# Mutating a minibinder against a CAAX protease-like protein

Target, a CAAX prenyl protease 2/Lysostaphin resistance protein A-like domain-containing protein from Oxalobacteraceae: MYAPSAWDGVRLLLLSPLLEETVVRAGLQEWLMRRSSAAVWPALASAAAFSLLHLGSGWQAALAVLAPGLVLAMLYARTRSWRWCALAHSGMNAFAISVCSF

Starting binder, 69 residues: SKEEILKKLEISQAKDNMKYIDDFMARVQYLEENPDGEDFDEDLEELEEEFEKKLIYMFIFLIIMKLLQ

The predicted pose of the binder on its target:
Amino acid sequence: MYAPSAWDGVRLLLLSPLLEETVVRAGLQEWLMRRSSAAVWPALASAAAFSLLHLGSGWQAALAVLAPGLVLAMLYARTRSWRWCALAHSGMNAFAISVCSF
Amino acid sequence: SKEEILKKLEISQAKDNMKYIDDFMARVQYLEENPDGEDFDEDLEELEEEFEKKLIYMFIFLIIMKLLQ
């Protein structure tokens, strides 16, 4: 079984959550929320964008991140904190590694 | 090497994203706390236009990095 490098861990648990949440939540979702009277449409759009960013890894990957993406979108809608979203995102990735590393 | 270049680009872009977002939020907060300014509507619109352009740039970077990995 191939073991992940230290870089794979840093990228998955730190860099990817930082990059993805700054772009998707603090960027896209925040921009949409500033242009919308309701929080639901910006949250749905950010979750959809998050899933589409994973299409390069296959449609199954895009579907697999839909539920986590919705959770993160709802968290951003309530906290307006991309940092809380990045922390939660990192935790979800850590959980996925723990469950799926076999 | 390609891997080392990509590492540096990802780290640099993450730092840039965080700095820009913090700065943008501070600038918006200042304008919202001082709405009586002569050019309030124009200044806010200009800030939001800058944000829109930066967002496009940040998205393009993220898409490219996803495709390379």

The site is largely helical. The binder's first helix runs past target W7, L15, L19, T22 and A26 and reaches W82 and R83. Its second helix covers target E20, V23, G27, L28, W31 and L53.

Every structure here is predicted, and every verdict on binding is computed from those structures rather than measured. Each variant is compared with its parent, the best design so far. Mutations are always in the binder.

## F51→Y, E52→L and L62→A

Could these mutations cost the binder some of its grip? Yes, the predicted grip loosens sharply.

In the parent, F51 lies against target G27 and W31, E52 also meets W31, and L62 rests on target E20, V23 and L53. The variant cannot be placed reliably. Alanine may leave a gap where leucine sat, but the changes cannot be separated. The starting design remains the parent.

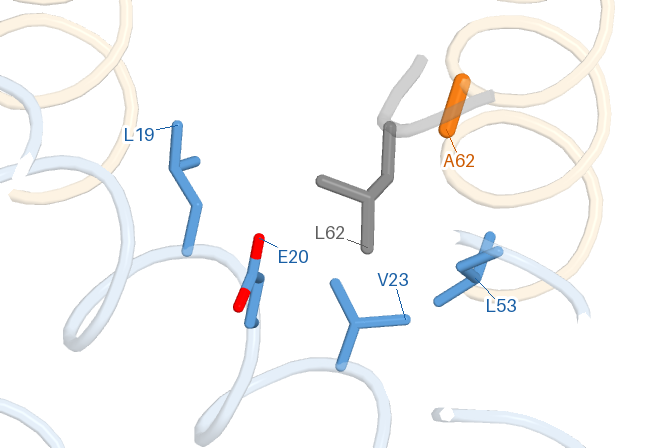
L62→A on the parent's pose near target L19, E20, V23 and L53, with the old side chain gray, the new one orange and the target's residues blue. These views use one predicted model apiece and draw its polar contacts as dashes; only those that persist from model to model count as bonds in the text.

## E10→L and N17→F

Does this pair strengthen or weaken the modelled complex? It weakens it greatly.

Binder position 10 trades target L19 for W7 and L15. F17 touches target T22 and V23, but its ring cannot make asparagine's hydrogen bond to T22. Binder Q13 also loses target L19, and binder L55 loses W31. New salt bridges to target R34 and R35 apparently fail to compensate.

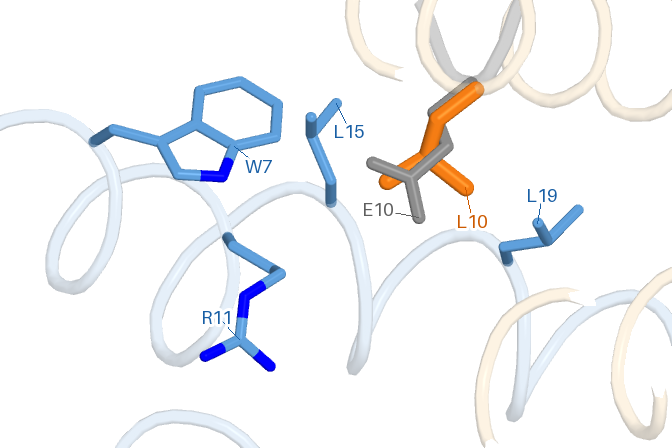
E10→L with target W7, R11, L15 and L19.

## N17→Q, E52→Q and L55→Y

Would these mutations make the binder worse or better at binding? Worse, according to the prediction.

Binder Q17 keeps the hydrogen bond to target T22, while Q52 lets go of target W31. Binder L55 touched target G27, L28 and W31; tyrosine keeps G27 and turns to V23, hydrogen bonding to its backbone. Binder Q69 also loses its hydrogen bond to target R11. Reduced nonpolar cover around target L28 may contribute to the decline.

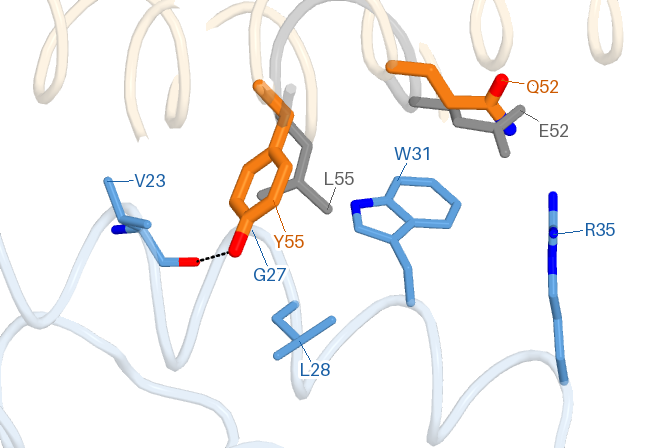
L55→Y and E52→Q with target V23, G27, L28, W31 and R35.

## F51→N and F59→S

Suppose someone swapped these in: would that be an upgrade? No, a steep downgrade in predicted binding.

Binder F51 covers target G27 and W31, and F59 covers target V23, L28 and L53. With small polar residues in their place, no dependable arrangement emerges. Such side chains probably cover this greasy surface poorly.

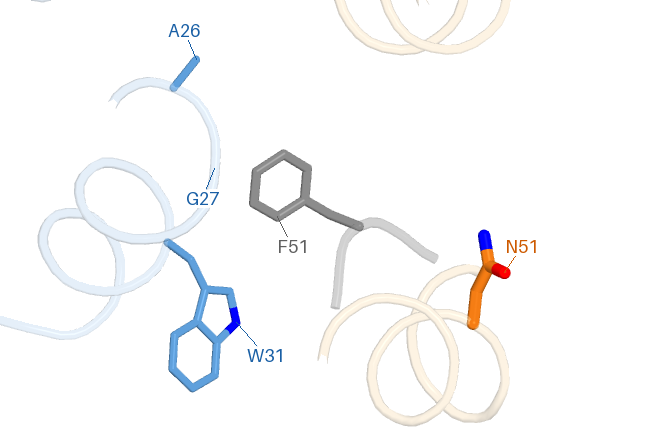
F51→N on the parent's pose, with target A26, G27 and W31.

## F24→W and V28→L

What effect do these mutations have on affinity? Predicted affinity falls a long way.

Binder F24 and V28 only graze target R34, yet enlarging both leaves the binding mode uncertain. Such light contacts do not explain the loss.

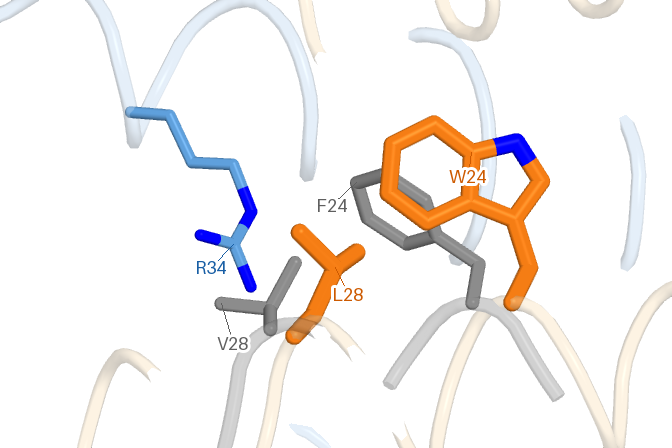
F24→W and V28→L on the parent's pose, with target R34.

## L55→Y, F61→Y and K66→I

Could this combination loosen the binder's grip? Yes, the computed grip loosens badly.

The variant has no trustworthy placement. Tyrosines bring hydroxyls to largely nonpolar spots, where binder L55 met target G27, L28 and W31 and binder F61 met target L19. Isoleucine also cannot replace K66's salt bridge to target E20. Any of these could matter.

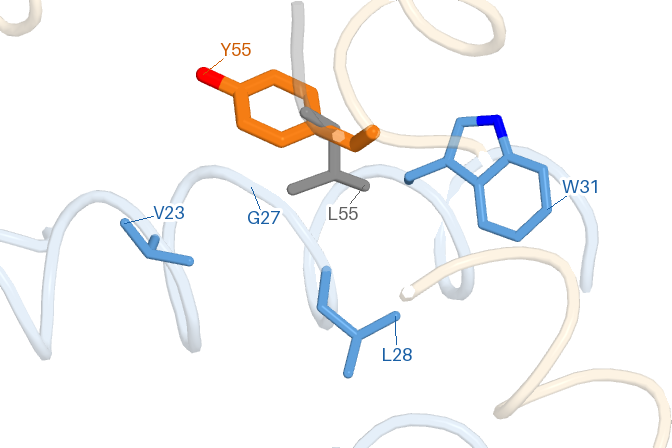
L55→Y on the parent's pose, with target V23, G27, L28 and W31.

## E10→M, G37→D and F59→I

Do these mutations strengthen or weaken the complex? They are predicted to weaken it severely.

In the parent, E10 touches target L19, G37 sits in a loop without lasting target contact, and F59 spans target V23, L28 and L53. The variant's position is unresolved. Isoleucine, branched close to the backbone, may fit poorly, or the loop may need glycine's flexibility.

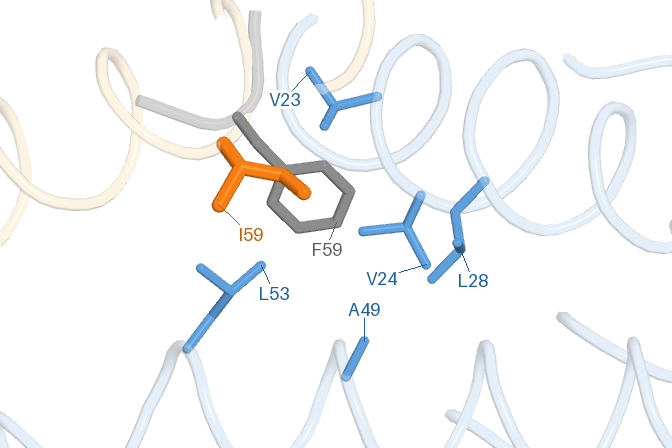
F59→I on the parent's pose, with target V23, V24, L28, A49 and L53.

## E10→Q and L62→A

Hypothetically, would this pair make binding worse or better? Much worse, in the model.

Glutamine removes the charge from binder position 10, beside target L19, and alanine strips away most of the side chain that met target E20, V23 and L53. No convincing complex results. L62→A has now appeared in two heavy losses, which casts suspicion on it without isolating it.

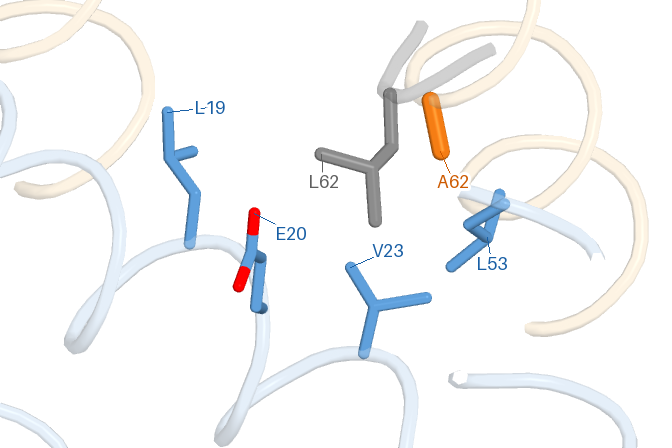
L62→A on the parent's pose, with target L19, E20, V23 and L53.

## K7→A and F59→L

Suppose both were swapped in: would binding get an upgrade? Yes, a predicted upgrade.

Binder A7 still touches target W7, as lysine did. L59 keeps target V23 but gives up L28 and L53. Elsewhere, binder F24 settles against target R34 and binder M58 against V23, while binder Q69 leaves target R11.

These contacts offer no clear explanation. Alanine and leucine both suit helices, and dropping lysine may remove an unfavorable charge near the target's R11. Both mutations carry forward into the new parent.

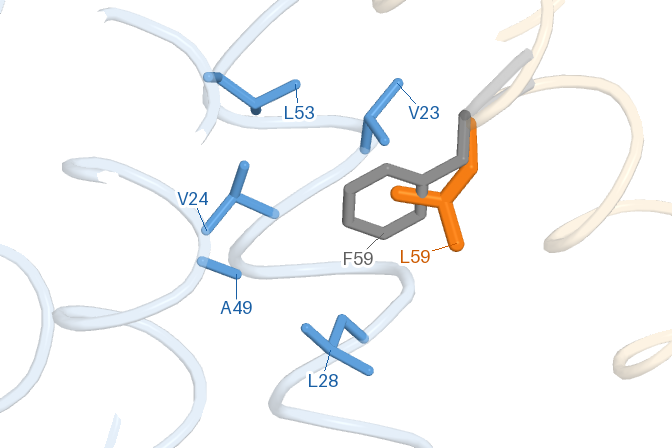
F59→L with target V23, V24, L28, A49 and L53.

## D22→E and F61→L

How does this pair affect affinity? Computed affinity drops sharply.

Binder D22 forms a salt bridge with target R83, whereas the longer glutamate only brushes it. L61 loses phenylalanine's contact with target L19, and binder E52 loses a hydrogen bond to target W31. Keeping a charge does not guarantee keeping its salt bridge, though this variant cannot show which loss matters most.

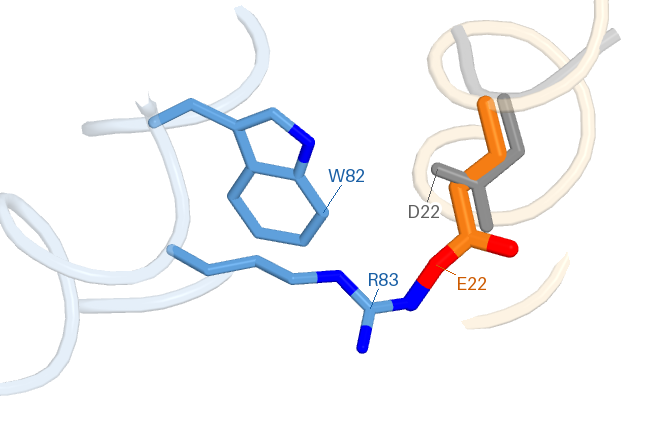
D22→E with target W82 and R83.

## E4→K, F51→E and L59→V

Could these mutations cost the binder some grip? Yes, much of its predicted grip goes.

The parent's E4 touches target W7, F51 lies over target G27 and W31, and L59 meets target V23. The variant finds no reliable seat. Burying glutamate in place of an aromatic ring is probably costly, and valine is shorter and less helix-friendly than leucine.

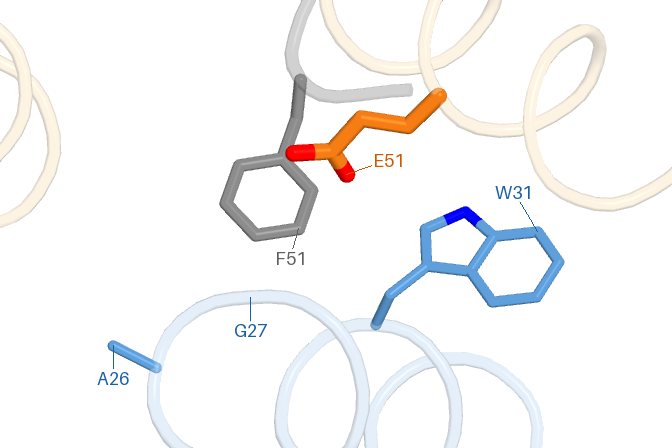
F51→E on the parent's pose, with target A26, G27 and W31.

## N17→G and F24→M

Does this pair strengthen or weaken the complex? It weakens the predicted complex considerably.

Glycine removes the binder side chain that hydrogen bonds to target T22, and methionine replaces the ring resting against target R34. How the variant sits is unclear. Glycine may also destabilize the binder's first helix.

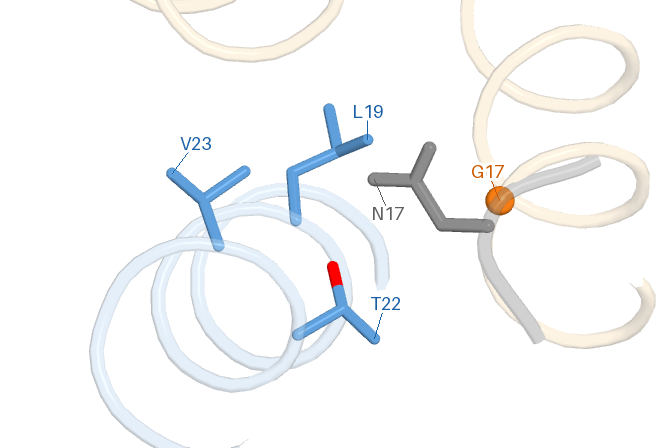
N17→G with target L19, T22 and V23.

## M18→Y and F51→Q

Would these mutations leave the binder worse or better at binding? Far worse, by the prediction.

Flexible binder M18, which touches target W82, becomes a rigid ring, and F51 becomes polar beside target G27 and W31. The model settles on no credible placement. Crowding at the first spot or poorer nonpolar cover at the second could be responsible.

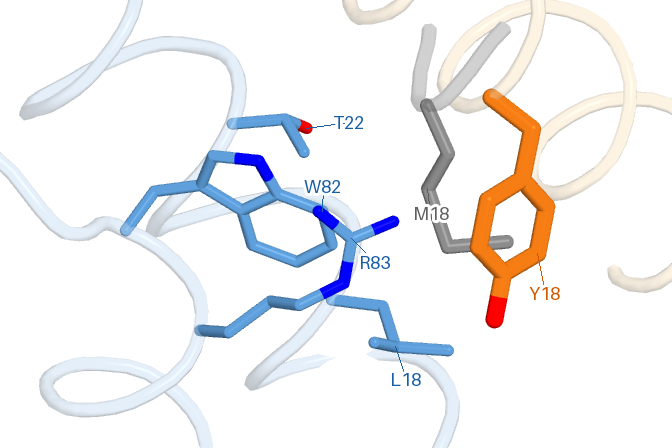
M18→Y on the parent's pose, with target L18, T22, W82 and R83.

## A14→K and F51→Y

Suppose someone made these swaps: would they be an upgrade? No, a major downgrade in expected binding.

Binder A14 sits against target L19, where a long, charged lysine may not fit. Tyrosine keeps the ring that faced target G27 and W31 but adds a hydroxyl. The resulting complex is too uncertain to show which change is harmful.

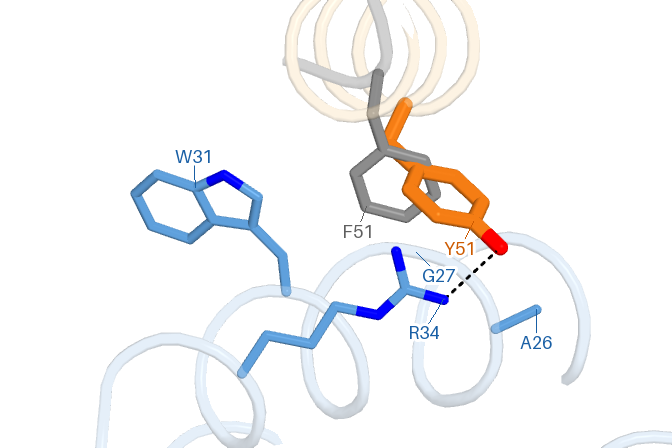
F51→Y with target A26, G27, W31 and R34.

## E4→D, E10→K and F51→I

What do these mutations do to affinity? Predicted affinity decreases steeply.

In this parent, E10 touches target L19 and forms a salt bridge with target R11, so lysine would bring like charges together. Aspartate shortens the binder side chain at target W7, and isoleucine removes the flat ring over target G27 and W31. With no dependable model of the complex, each remains a possible cause.

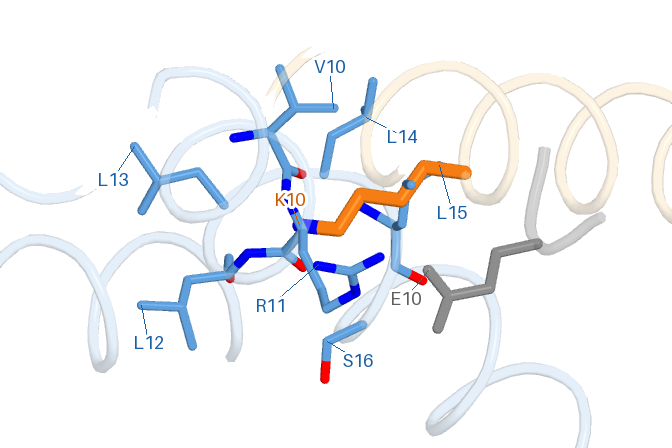
E10→K on the parent's pose, with target V10 through S16, including R11 and L15.

## M18→V and L62→N

Could this pair cost the binder part of its grip? Yes, the modelled grip slackens greatly.

Valine may be too short to maintain binder M18's contact with target W82. Asparagine puts a polar amide where binder L62 met target E20 and the nonpolar V23 and L53. The binding mode becomes doubtful, as it did in both variants with alanine at 62.

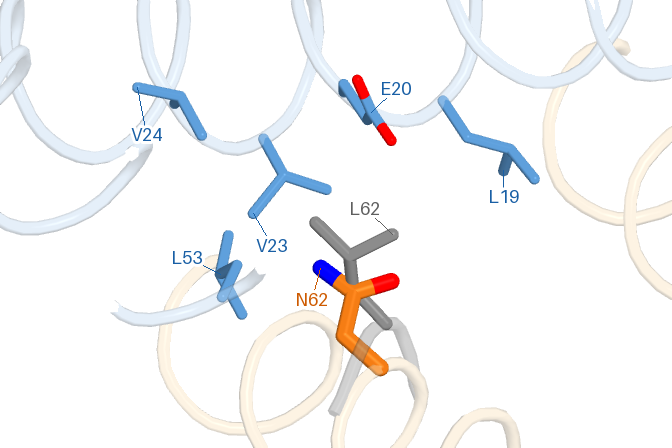
L62→N on the parent's pose, with target L19, E20, V23, V24 and L53.

## E3→P, E10→M and F61→L

Do these mutations strengthen or weaken the complex? They strengthen it, in the prediction.

Binder P3 only skims target W7, but removes a negative charge that lay near target D8. M10 gives up the salt bridge to target R11 and stretches across W7, R11, L15 and L19, plausibly a good use of a long, flexible, nonpolar chain. L61 no longer reaches target L19, which binder M65 now touches. Binder L6 gains target W7, and Q69 regains its hydrogen bond to target R11.

E10→M and F61→L each appeared earlier in a losing variant, so their value may depend on the accompanying mutations. All three carry forward.

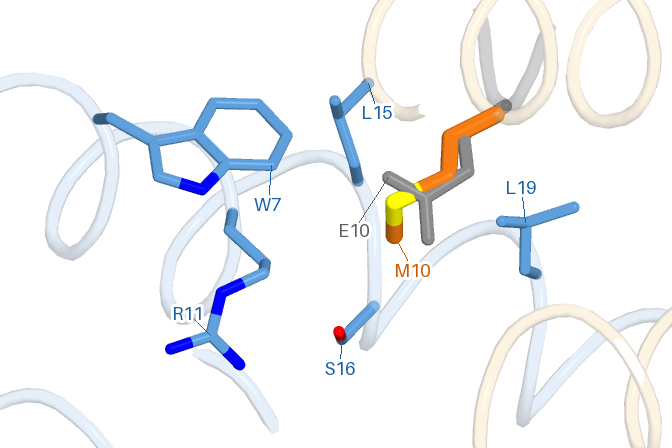
E10→M with target W7, R11, L15, S16 and L19.

## The resulting design

The best design overall carries E3→P, K7→A, E10→M, F59→L and F61→L. It is predicted to bind better than the start, with a confidently modelled interface.

Its sequence: SKPEILAKLMISQAKDNMKYIDDFMARVQYLEENPDGEDFDEDLEELEEEFEKKLIYMLILLIIMKLLQ

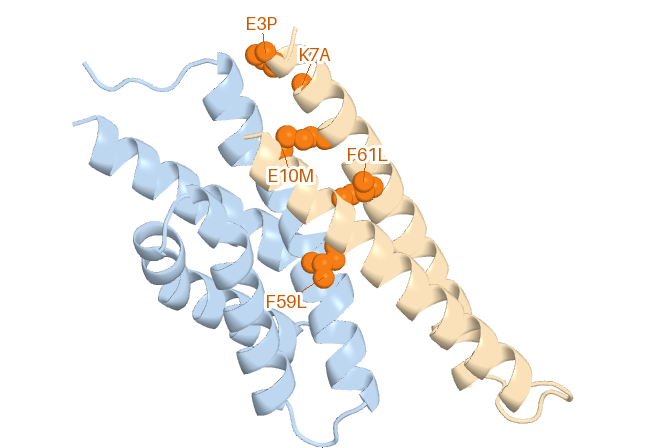
The whole final complex, with the target pale blue, the binder pale orange and side chains that differ from the start as orange spheres.

## What this target wants from a binder

The predictions favor a broad nonpolar face bordered by specific polar contacts. No mutation was tested alone, so individual preferences are inferences.

On the binder's first helix, L6, A7, M10, I11 and A14 cover the target's W7, L15 and L19 patch, and M18 meets target W82. On the second, the favored residues are phenylalanine at 51 and leucine at 55 against target G27 and W31, with leucines at 59 and 62 against target V23. Every variant that replaced F51, L55 or L62 fared worse. At 59, leucine appeared in an improvement, while serine, isoleucine and valine appeared only in losses.

The favored polar pairs join binder N17 to target T22, binder D22 to target R83, binder K66 to target E20 and H54, and binder Q69 to target R11. Binder E32, E48 and E52 supply negative charge for target R34 and R35.

The predictions argue against small or polar replacements in the nonpolar face, lysine at binder 10 or 14, and added bulk at binder 24 and 28. They also advise caution with seemingly conservative swaps such as D22→E and F51→Y.